A binder at this site on the zinc uptake regulation protein from Chitinibacteraceae had to deal with mixed chemistry. The mostly helical surface presented tyrosine and proline rings, which invite nonpolar packing, among charged side chains that are costly to bury without a partner.

Target sequence: MNTEQFLDYAAERCREHGTRLTPIRRQVLQRVADQPGYCKAYDLLEQLRPEIASLTPPTIYRALEFLETEGLVHRLDVVNGYVACQQHDHGAQTLFLICPCCGKVAEARSEDSGYFFRKLLADNGFGEAPPHLEVKALCGACQKQGGSCAAEHSHMHPHHS

Starting nanobody sequence: QVQLVESGGGLVQPRGSLRLSCAASGFTSNYYILSWYRQAPGKEREMVSTIFFGEGRLNYSDSVKGRFTISRDNAKNTVYLHMNSLKPEDTAVYYCNAYNRGSDPWGQGTQVTVSS

In silico complex, binder last:
């Protein structure tokens, strides 16, 4: 699904839920969906300020919260960033694999891990699994370097995947 | 319920300096941002500076960039606005505002007056 098709899907999803993908919400979603990797709220503000008069940081966060509630974006707590969610597989659990050394992020989906985590939660008296899991693990390149990373070097910049 | 209290305002000469404080009663790291706004008499409230807590990023309006600095003391639950090279145009009531989902508290403001 290309970004324009995803935006049309998102507008219809909002209508079905009795909400509206306003122009600001659509512009934020477009930027998140077009980014390689994830976006931060600060970067969205910087990108959209030339296009939206009197844009403030709370406006960006309100749009992101709306999109998150609609299931169109996910917040990644480990990196304080957001990614677009274009697909939901039946029974699949979304795992975000985050390299703590270089900041690389990979998305993985698995029905087997979905069943596993739902069972673990139930067996320990916990409720439904969260919409996604975040897993910190060294990527292959950083493992070859022994997990040593210079602050000025990254395996992948969050906005250049 | 979070309450924000501004302090540090006062009368200052042009090119002088002031430090404003925004102390949070019950403020937590759960908030996404804290912003300073100002409102001069007869004008609309305008954003001055914002700190993005989780991202560690700072934002400034063009009118104050290079003269004002925003910073945080986590141990004191306090955010500061360091104002340098003050101009008469900076005369206003300064407000702090924080944002998190479902909560956007405002302080009552502190007066800054820059006079010759």
């Amino acid at each position: 699904m290309n970004t324009e098709q995803f935006l049309d899907y998102a507008a219809e999803r909002c209508r079905e839920h009795g909400t509206r993908l306003t122009p600001i919400r659509r512009q934020v979603l477009q930027r998140v969906a077009d980014q390689p990797g994830y976006c931060k709220a600060y970067d969205l503000l910087e990108q959209l300020r030339p296009e939206i008069a009197s844009l403030t940081p709370p406006t960006i966060y309100r749009a992101l919260e709306f999109l998150e509630t609609e299931g169109l974006v996910h917040r990644l707590d480990v990196v304080n960033g957001y990614v677009a969610c274009q697909q939901h597989d039946h029974g699949a659990q979304t795992l975000f694999l985050i390299c703590p050394c270089c900041g690389k992020v990979a998305e993985a989906r698995s029905e087997d891990s979905g069943y596993f985590f739902r069972k673990l939660l139930a067996d320990n008296g916990f409720g439904e699994a969260p919409p996604h899991l975040e897993v910190k693990a060294l990527c292959g390149a950083c493992q070859k370097q022994g997990g040593s990373c210079a602050a000025e070097h990254s395996h992948m910049h969050p906005h250049h995947s | 319920q979070v309450q924000l209290v501004e302090s540090g305002g006062g009368l200052v000469q042009p090119r002088g300096s002031l430090r404003l404080s925004c102390a949070a009663s019950g403020f937590t790291s759960n908030y996404y941002i804290l912003s300073w706004y100002r409102q001069a008499p007869g004008k609309e409230r305008e954003m001055v500076s914002t700190i993005f807590f989780g991202e560690g990023r700072l934002n400034y309006s063009d009118s104050v960039k290079g003269r004002f600095t925003i910073s945080r003391d986590n141990a004191k639950n306090t955010v500061y606005l360091h104002m340098n090279s003050l101009k008469p145009e900076d005369t206003a009531v300064y407000y702090c505002n924080a944002y998190n989902r479902g909560s956007d508290p405002w302080g009552q403001g502190t007066q800054v007056t820059v006079s010759s």

All structures and binding effects described here, however plausible, were computed and not measured. Initially, the nanobody's three binding loops (CDR1, CDR2 and CDR3) converged on target Tyr61, with CDR2 also reaching target Tyr42 and CDR3 reaching target Glu65. Each variant mutated the working design, the best nanobody so far, and was compared with it.

## Variant 1: Phe52Leu, Tyr99Thr

Together, Phe52Leu and Tyr99Thr gave far lower predicted affinity. Binder Phe52 had packed against target Tyr42, Leu45, Pro57 and Tyr61, while binder Tyr99 had covered target Pro58, Tyr61 and Arg62 and hydrogen-bonded to Glu65. No reliable binding mode emerged. Losing both rings probably removed important packing.

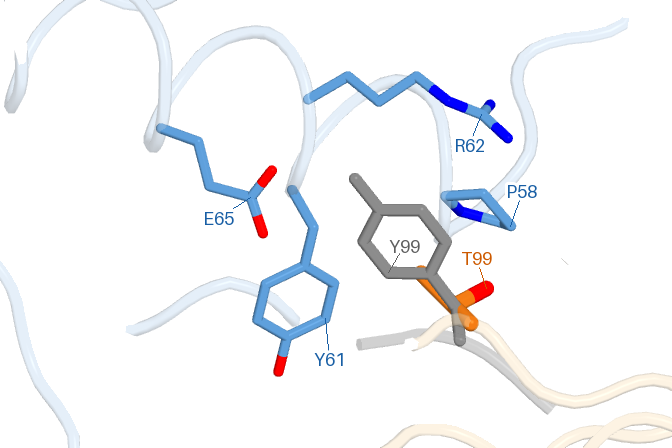
Tyr99Thr on the earlier pose, with the old side chain gray, the new one orange, and target Pro58, Tyr61, Arg62 and Glu65 blue. Throughout, dashed lines are the polar contacts of just the one model drawn; some don't hold up in repeat predictions, and the text doesn't count them.

## Variant 2: Tyr32Phe

Tyr32Phe in CDR1 was predicted to be deleterious. The tyrosine had rested against target Tyr61, and the variant could not be placed with confidence. Only a hydroxyl was removed, suggesting that polarity mattered here, although no hydrogen bond explained why.

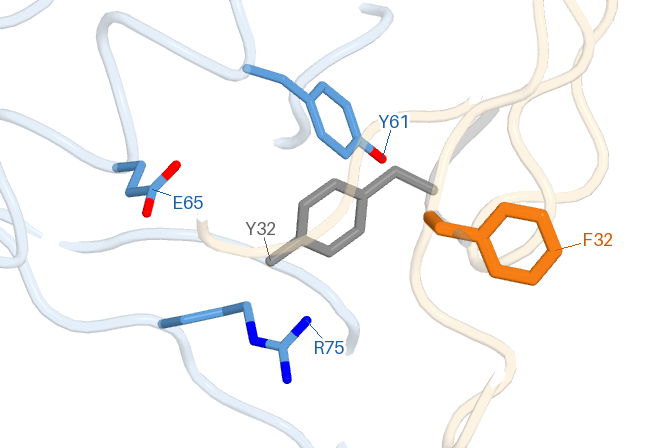
Tyr32Phe with target Tyr61, Glu65 and Arg75.

## Variant 3: Ile33Leu

Predicted affinity was higher with Ile33Leu, which entered the working design. Both isomers packed from CDR1 against target Pro57, Pro58 and Tyr61. Leucine branches one carbon farther from the backbone and may have fitted these rings better.

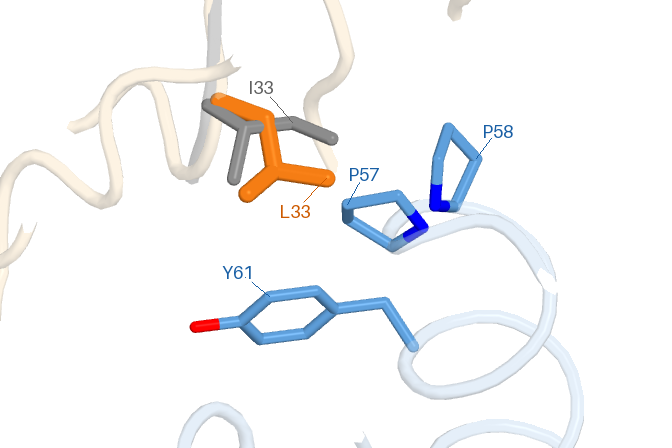
Ile33Leu with target Pro57, Pro58 and Tyr61.

## Variant 4: Tyr32Gln, Gly54Asn, Glu55Lys

The combination of Tyr32Gln, Gly54Asn and Glu55Lys was predicted to be strongly deleterious. Binder Tyr32 had contacted target Tyr61 and Arg75. In CDR2, the Gly54 backbone had hydrogen-bonded to target Asn80, and binder Glu55 to target Tyr61 and the backbone of Ala41 and Tyr42. Lysine cannot accept hydrogen bonds as glutamate does, but with three mutations and no dependable pose, the cause remained uncertain.

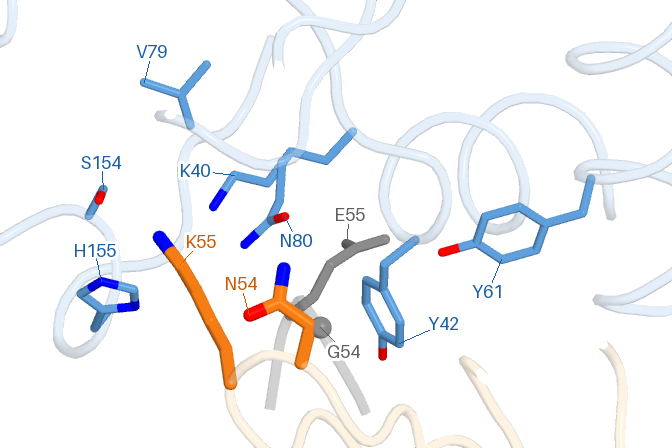
Glu55Lys and Gly54Asn on the earlier pose, with target Lys40, Tyr42, Tyr61 and Asn80.

## Variant 5: Arg57Gly

Arg57Gly in CDR2 sharply lowered predicted affinity. Arginine had lain against target Tyr42, whereas glycine made no lasting contact, and binder Glu55 shifted its packing from target Tyr42 to Ala41. A long side chain probably helped cover that ring, and glycine may also have loosened the loop.

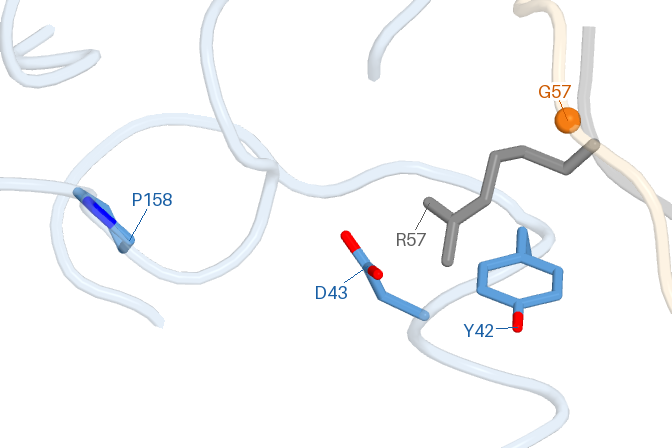
Arg57Gly with target Tyr42, Asp43 and Pro158.

## Variant 6: Gly56Asn, Arg57Lys, Gly102Asp

Gly56Asn, Arg57Lys and Gly102Asp were jointly predicted to be beneficial and were carried forward. Lysine preserved the packing against target Tyr42, although binder Leu58 lost its backbone hydrogen bond to that residue. Neither Asn56 nor Asp102 steadily touched the target, so contacts did not explain the gain. Replacing two glycines may have stiffened the loops.

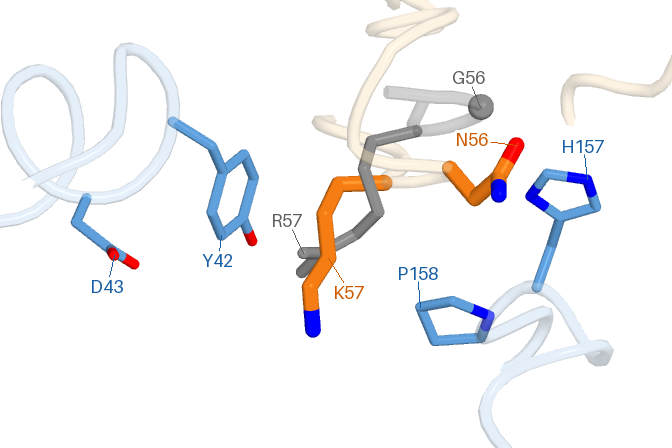
Arg57Lys and Gly56Asn with target Tyr42, Asp43, His157 and Pro158.

## Variant 7: Leu33Tyr

With Leu33Tyr, predicted affinity was much lower. Tyrosine still met target Pro57, Pro58 and Tyr61, but hydrogen bonds disappeared elsewhere: from binder Glu55 to target Ala41 and Tyr61, and from binder Asn59 to target Arg49. The bulkier ring may have displaced its neighbors.

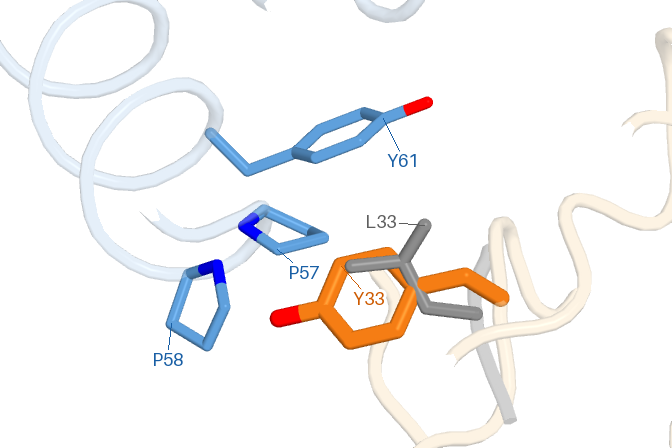
Leu33Tyr with target Pro57, Pro58 and Tyr61.

## Variant 8: Tyr32Leu, Asn56Gly

Pairing Tyr32Leu with the reversion Asn56Gly was predicted to be highly deleterious. Leucine kept the contact with target Tyr61, and binder position 56 had no steady partner either way. However, binder Tyr99 stopped packing against target Glu65, and binder Arg101 approached target Arg75, a potentially repulsive pairing.

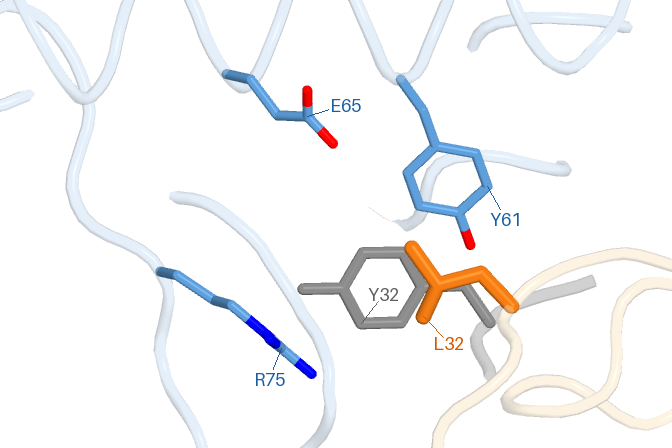
Tyr32Leu with target Tyr61, Glu65 and Arg75.

## Variant 9: Tyr32Lys, Asn56Gly

Tyr32Lys with Asn56Gly left predicted affinity far lower. Lysine still lay against target Tyr61 but brought positive charge near target Arg75. Repulsion was a plausible cause, though the restored glycine, shared with the previous variant, could have contributed to both losses.

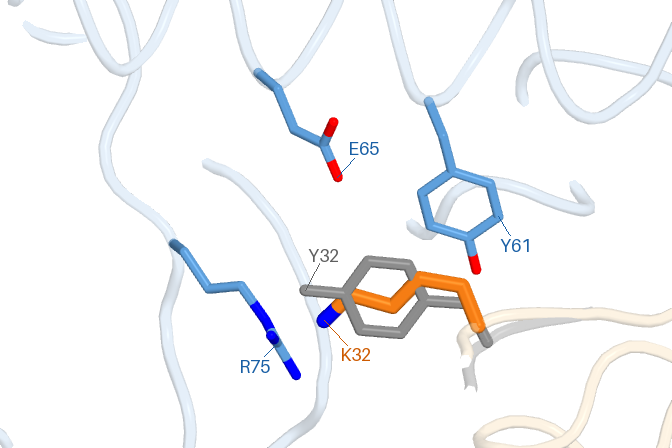
Tyr32Lys with target Tyr61, Glu65 and Arg75.

## Variant 10: Phe52Trp, Tyr99Ser

Predicted affinity fell steeply with Phe52Trp and Tyr99Ser, and no convincing complex was obtained. Tryptophan may have crowded the space phenylalanine had filled among target Ala41, Tyr42, Leu45, Pro57 and Tyr61. Serine was probably too short to reproduce tyrosine's packing and its bond to target Glu65. These effects could not be separated.

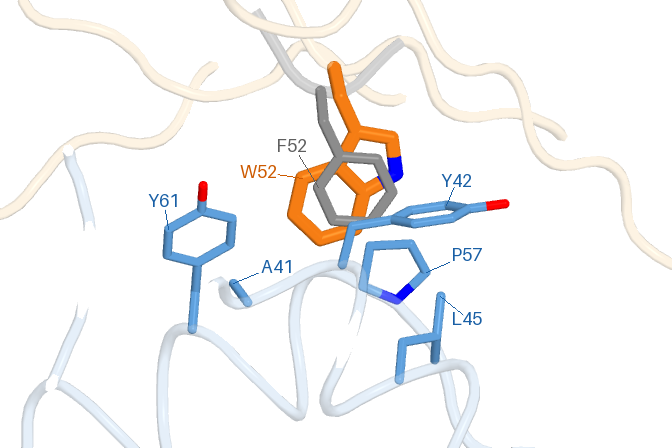
Phe52Trp with target Ala41, Tyr42, Leu45, Pro57 and Tyr61.

## Variant 11: Phe53Val, Asn100Ser

Phe53Val in CDR2 and Asn100Ser in CDR3 raised predicted affinity, and both joined the working design. Neither original residue had a steady target contact. Valine gained none, and serine only grazed target Glu65. Hydrogen bonds from binder Glu55 to target Ala41 and Tyr61, and from binder Asn59 to target Glu46, were lost, leaving the improvement unexplained.

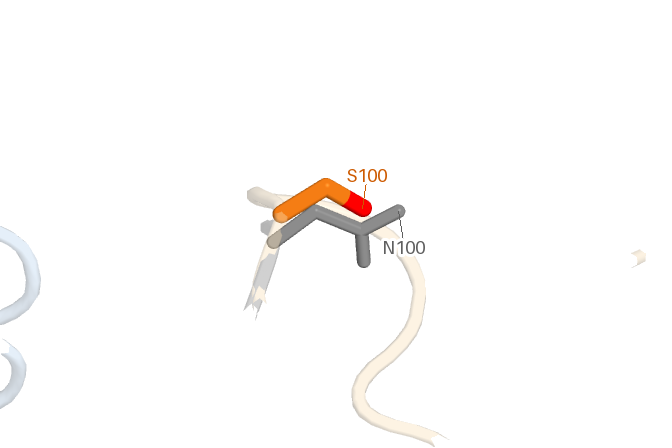
Asn100Ser, with no target residue near enough to draw.

## Variant 12: Thr50Ile, Asn59Val, Tyr99Ala

Thr50Ile, Asn59Val and Tyr99Ala were predicted to be very deleterious as a set. Threonine had touched target Pro57, while asparagine and tyrosine had hydrogen-bonded to target Arg49 and Glu65, respectively. The variant's placement was uncertain. Its nonpolar side chains could make neither bond and lacked the ring, so several losses may have combined.

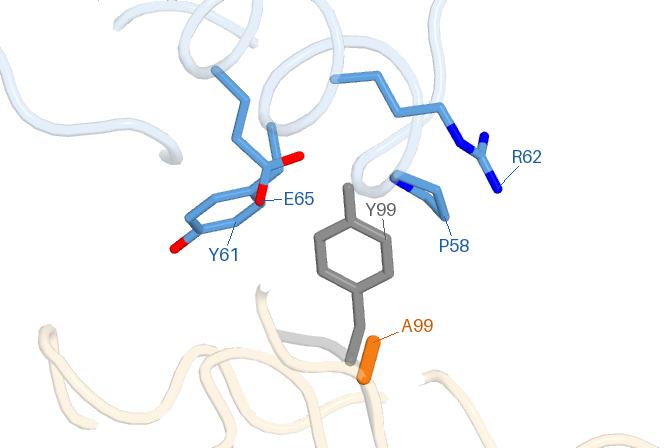
Tyr99Ala with target Pro58, Tyr61, Arg62 and Glu65.

## Variant 13: Leu33Tyr, Leu58Ala

Much lower predicted affinity followed Leu33Tyr with Leu58Ala, and no trustworthy pose was found. Binder Leu33 had sat against target Pro57, Pro58 and Tyr61, whereas binder Leu58 had only brushed target Tyr42. Given its earlier effect alone, Leu33Tyr may have sufficed for the loss.

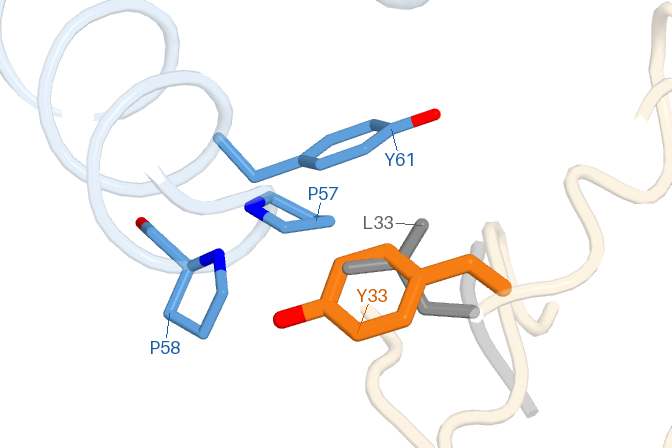
Leu33Tyr beside target Pro57, Pro58 and Tyr61.

## Variant 14: Glu55Leu, Tyr99His

Glu55Leu plus Tyr99His was predicted to be severely deleterious. The original residues had hydrogen-bonded to the target's Tyr42 backbone and Glu65, respectively. The nanobody now adopted a different pose, with leucine against target Tyr38 and Cys102 and histidine against target Cys139 and Ala141. One or both original residues had probably helped set its orientation.

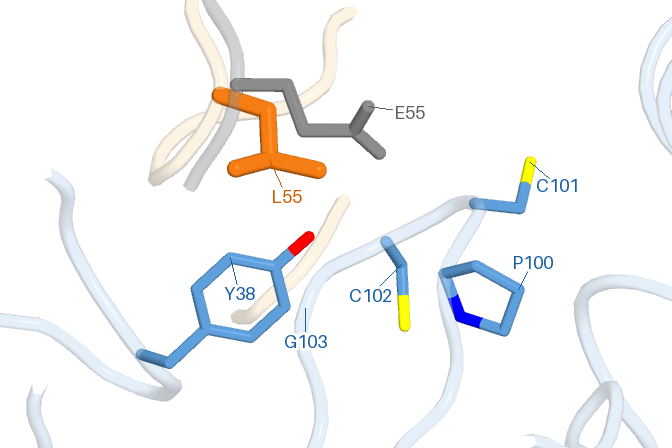
Glu55Leu with the old binder laid onto the new pose, near target Tyr38 and Cys102.

## Variant 15: Thr28Ile, Tyr32Asn

The CDR1 pair Thr28Ile and Tyr32Asn was predicted to be roughly neutral and was not retained. Binder position 28 made no steady contact before or after, and asparagine maintained the packing against target Tyr61. A small, uncharged polar residue could apparently replace the ring, unless isoleucine masked a loss.

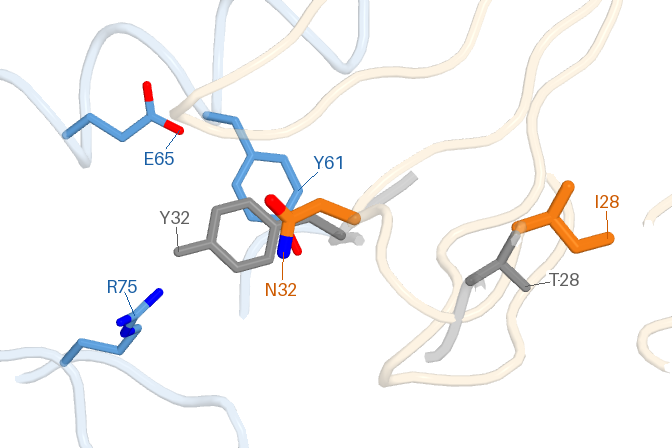
Tyr32Asn and Thr28Ile with target Tyr61, Glu65 and Arg75.

## Variant 16: Gly54Asn, Lys57Leu

Gly54Asn and Lys57Leu greatly lowered predicted affinity. Asparagine packed against target Asn80 without glycine's backbone hydrogen bond, while leucine kept lysine's contact with target Tyr42. The missing bond or the missing charge may have outweighed a salt bridge gained between binder Asp104 and target Arg62.

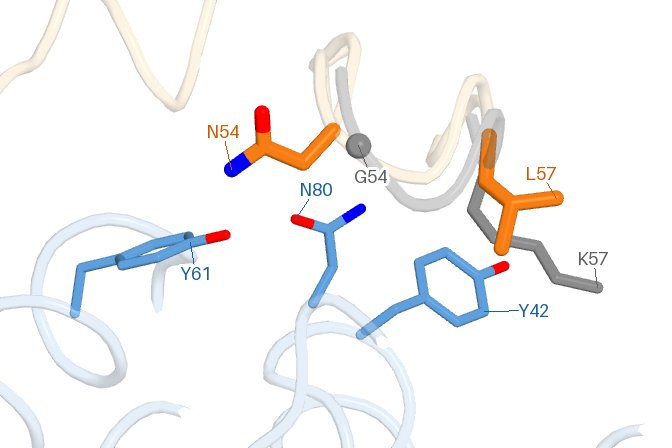
Gly54Asn and Lys57Leu with target Tyr42, Tyr61 and Asn80.

## Variant 17: Phe52Glu

Predicted affinity was lower with Phe52Glu. Glutamate still touched target Tyr42 and Tyr61 and hydrogen-bonded to the latter, but lost contact with target Ala41, Leu45 and Pro57. Binder Gly54 and Glu55 also lost their hydrogen bonds to target Asn80 and Tyr42, although Glu55 gained a salt bridge to target Lys40. A carboxylate seemed poorly suited to this largely nonpolar patch.

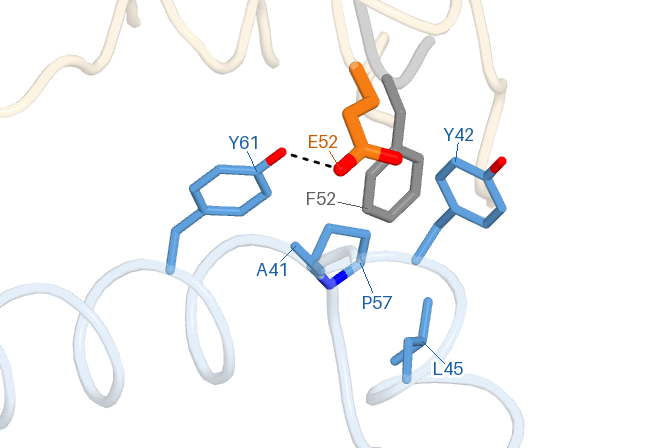
Phe52Glu with target Ala41, Tyr42, Leu45, Pro57 and Tyr61.

## What the predictions favored

The best design was variant 11, carrying Ile33Leu, Phe53Val, Gly56Asn, Arg57Lys, Asn100Ser and Gly102Asp. Its predicted affinity was far higher than the starting nanobody's, and its interface was modelled with moderate confidence.

Final sequence: QVQLVESGGGLVQPRGSLRLSCAASGFTSNYYLLSWYRQAPGKEREMVSTIFVGENKLNYSDSVKGRFTISRDNAKNTVYLHMNSLKPEDTAVYYCNAYSRDSDPWGQGTQVTVSS

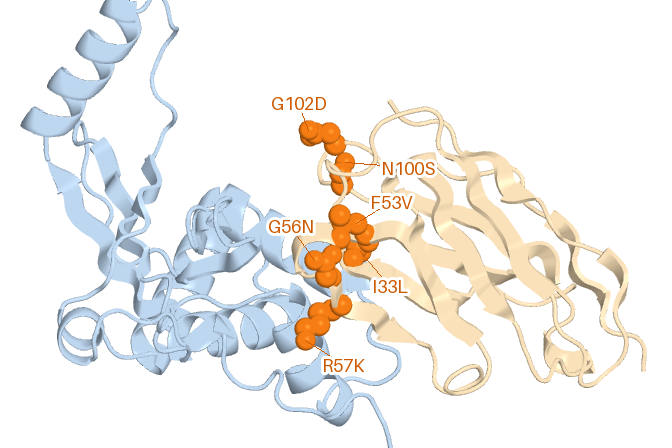
The final complex, with the target pale blue, the binder pale orange and side chains that differ from the start as orange spheres.

The predictions favored a closely fitted core around target Pro57, Pro58 and Tyr61, built from binder Leu33 and the rings of Phe52 and Tyr99, the last also hydrogen-bonding to target Glu65. Around it they favored an uncharged polar side chain at binder position 32 and a long, positive one at 57 to cover target Tyr42. Binder Gly54 and Glu55 supplied hydrogen bonds, although they, like Tyr99, were only ever mutated alongside other residues.

The predictions argued against a bulky ring at binder position 33, negative charge at 52 and removal of the side chain at 57. Less directly, they disfavored a wholly nonpolar or positive residue at 32 and anything smaller than tyrosine at 99.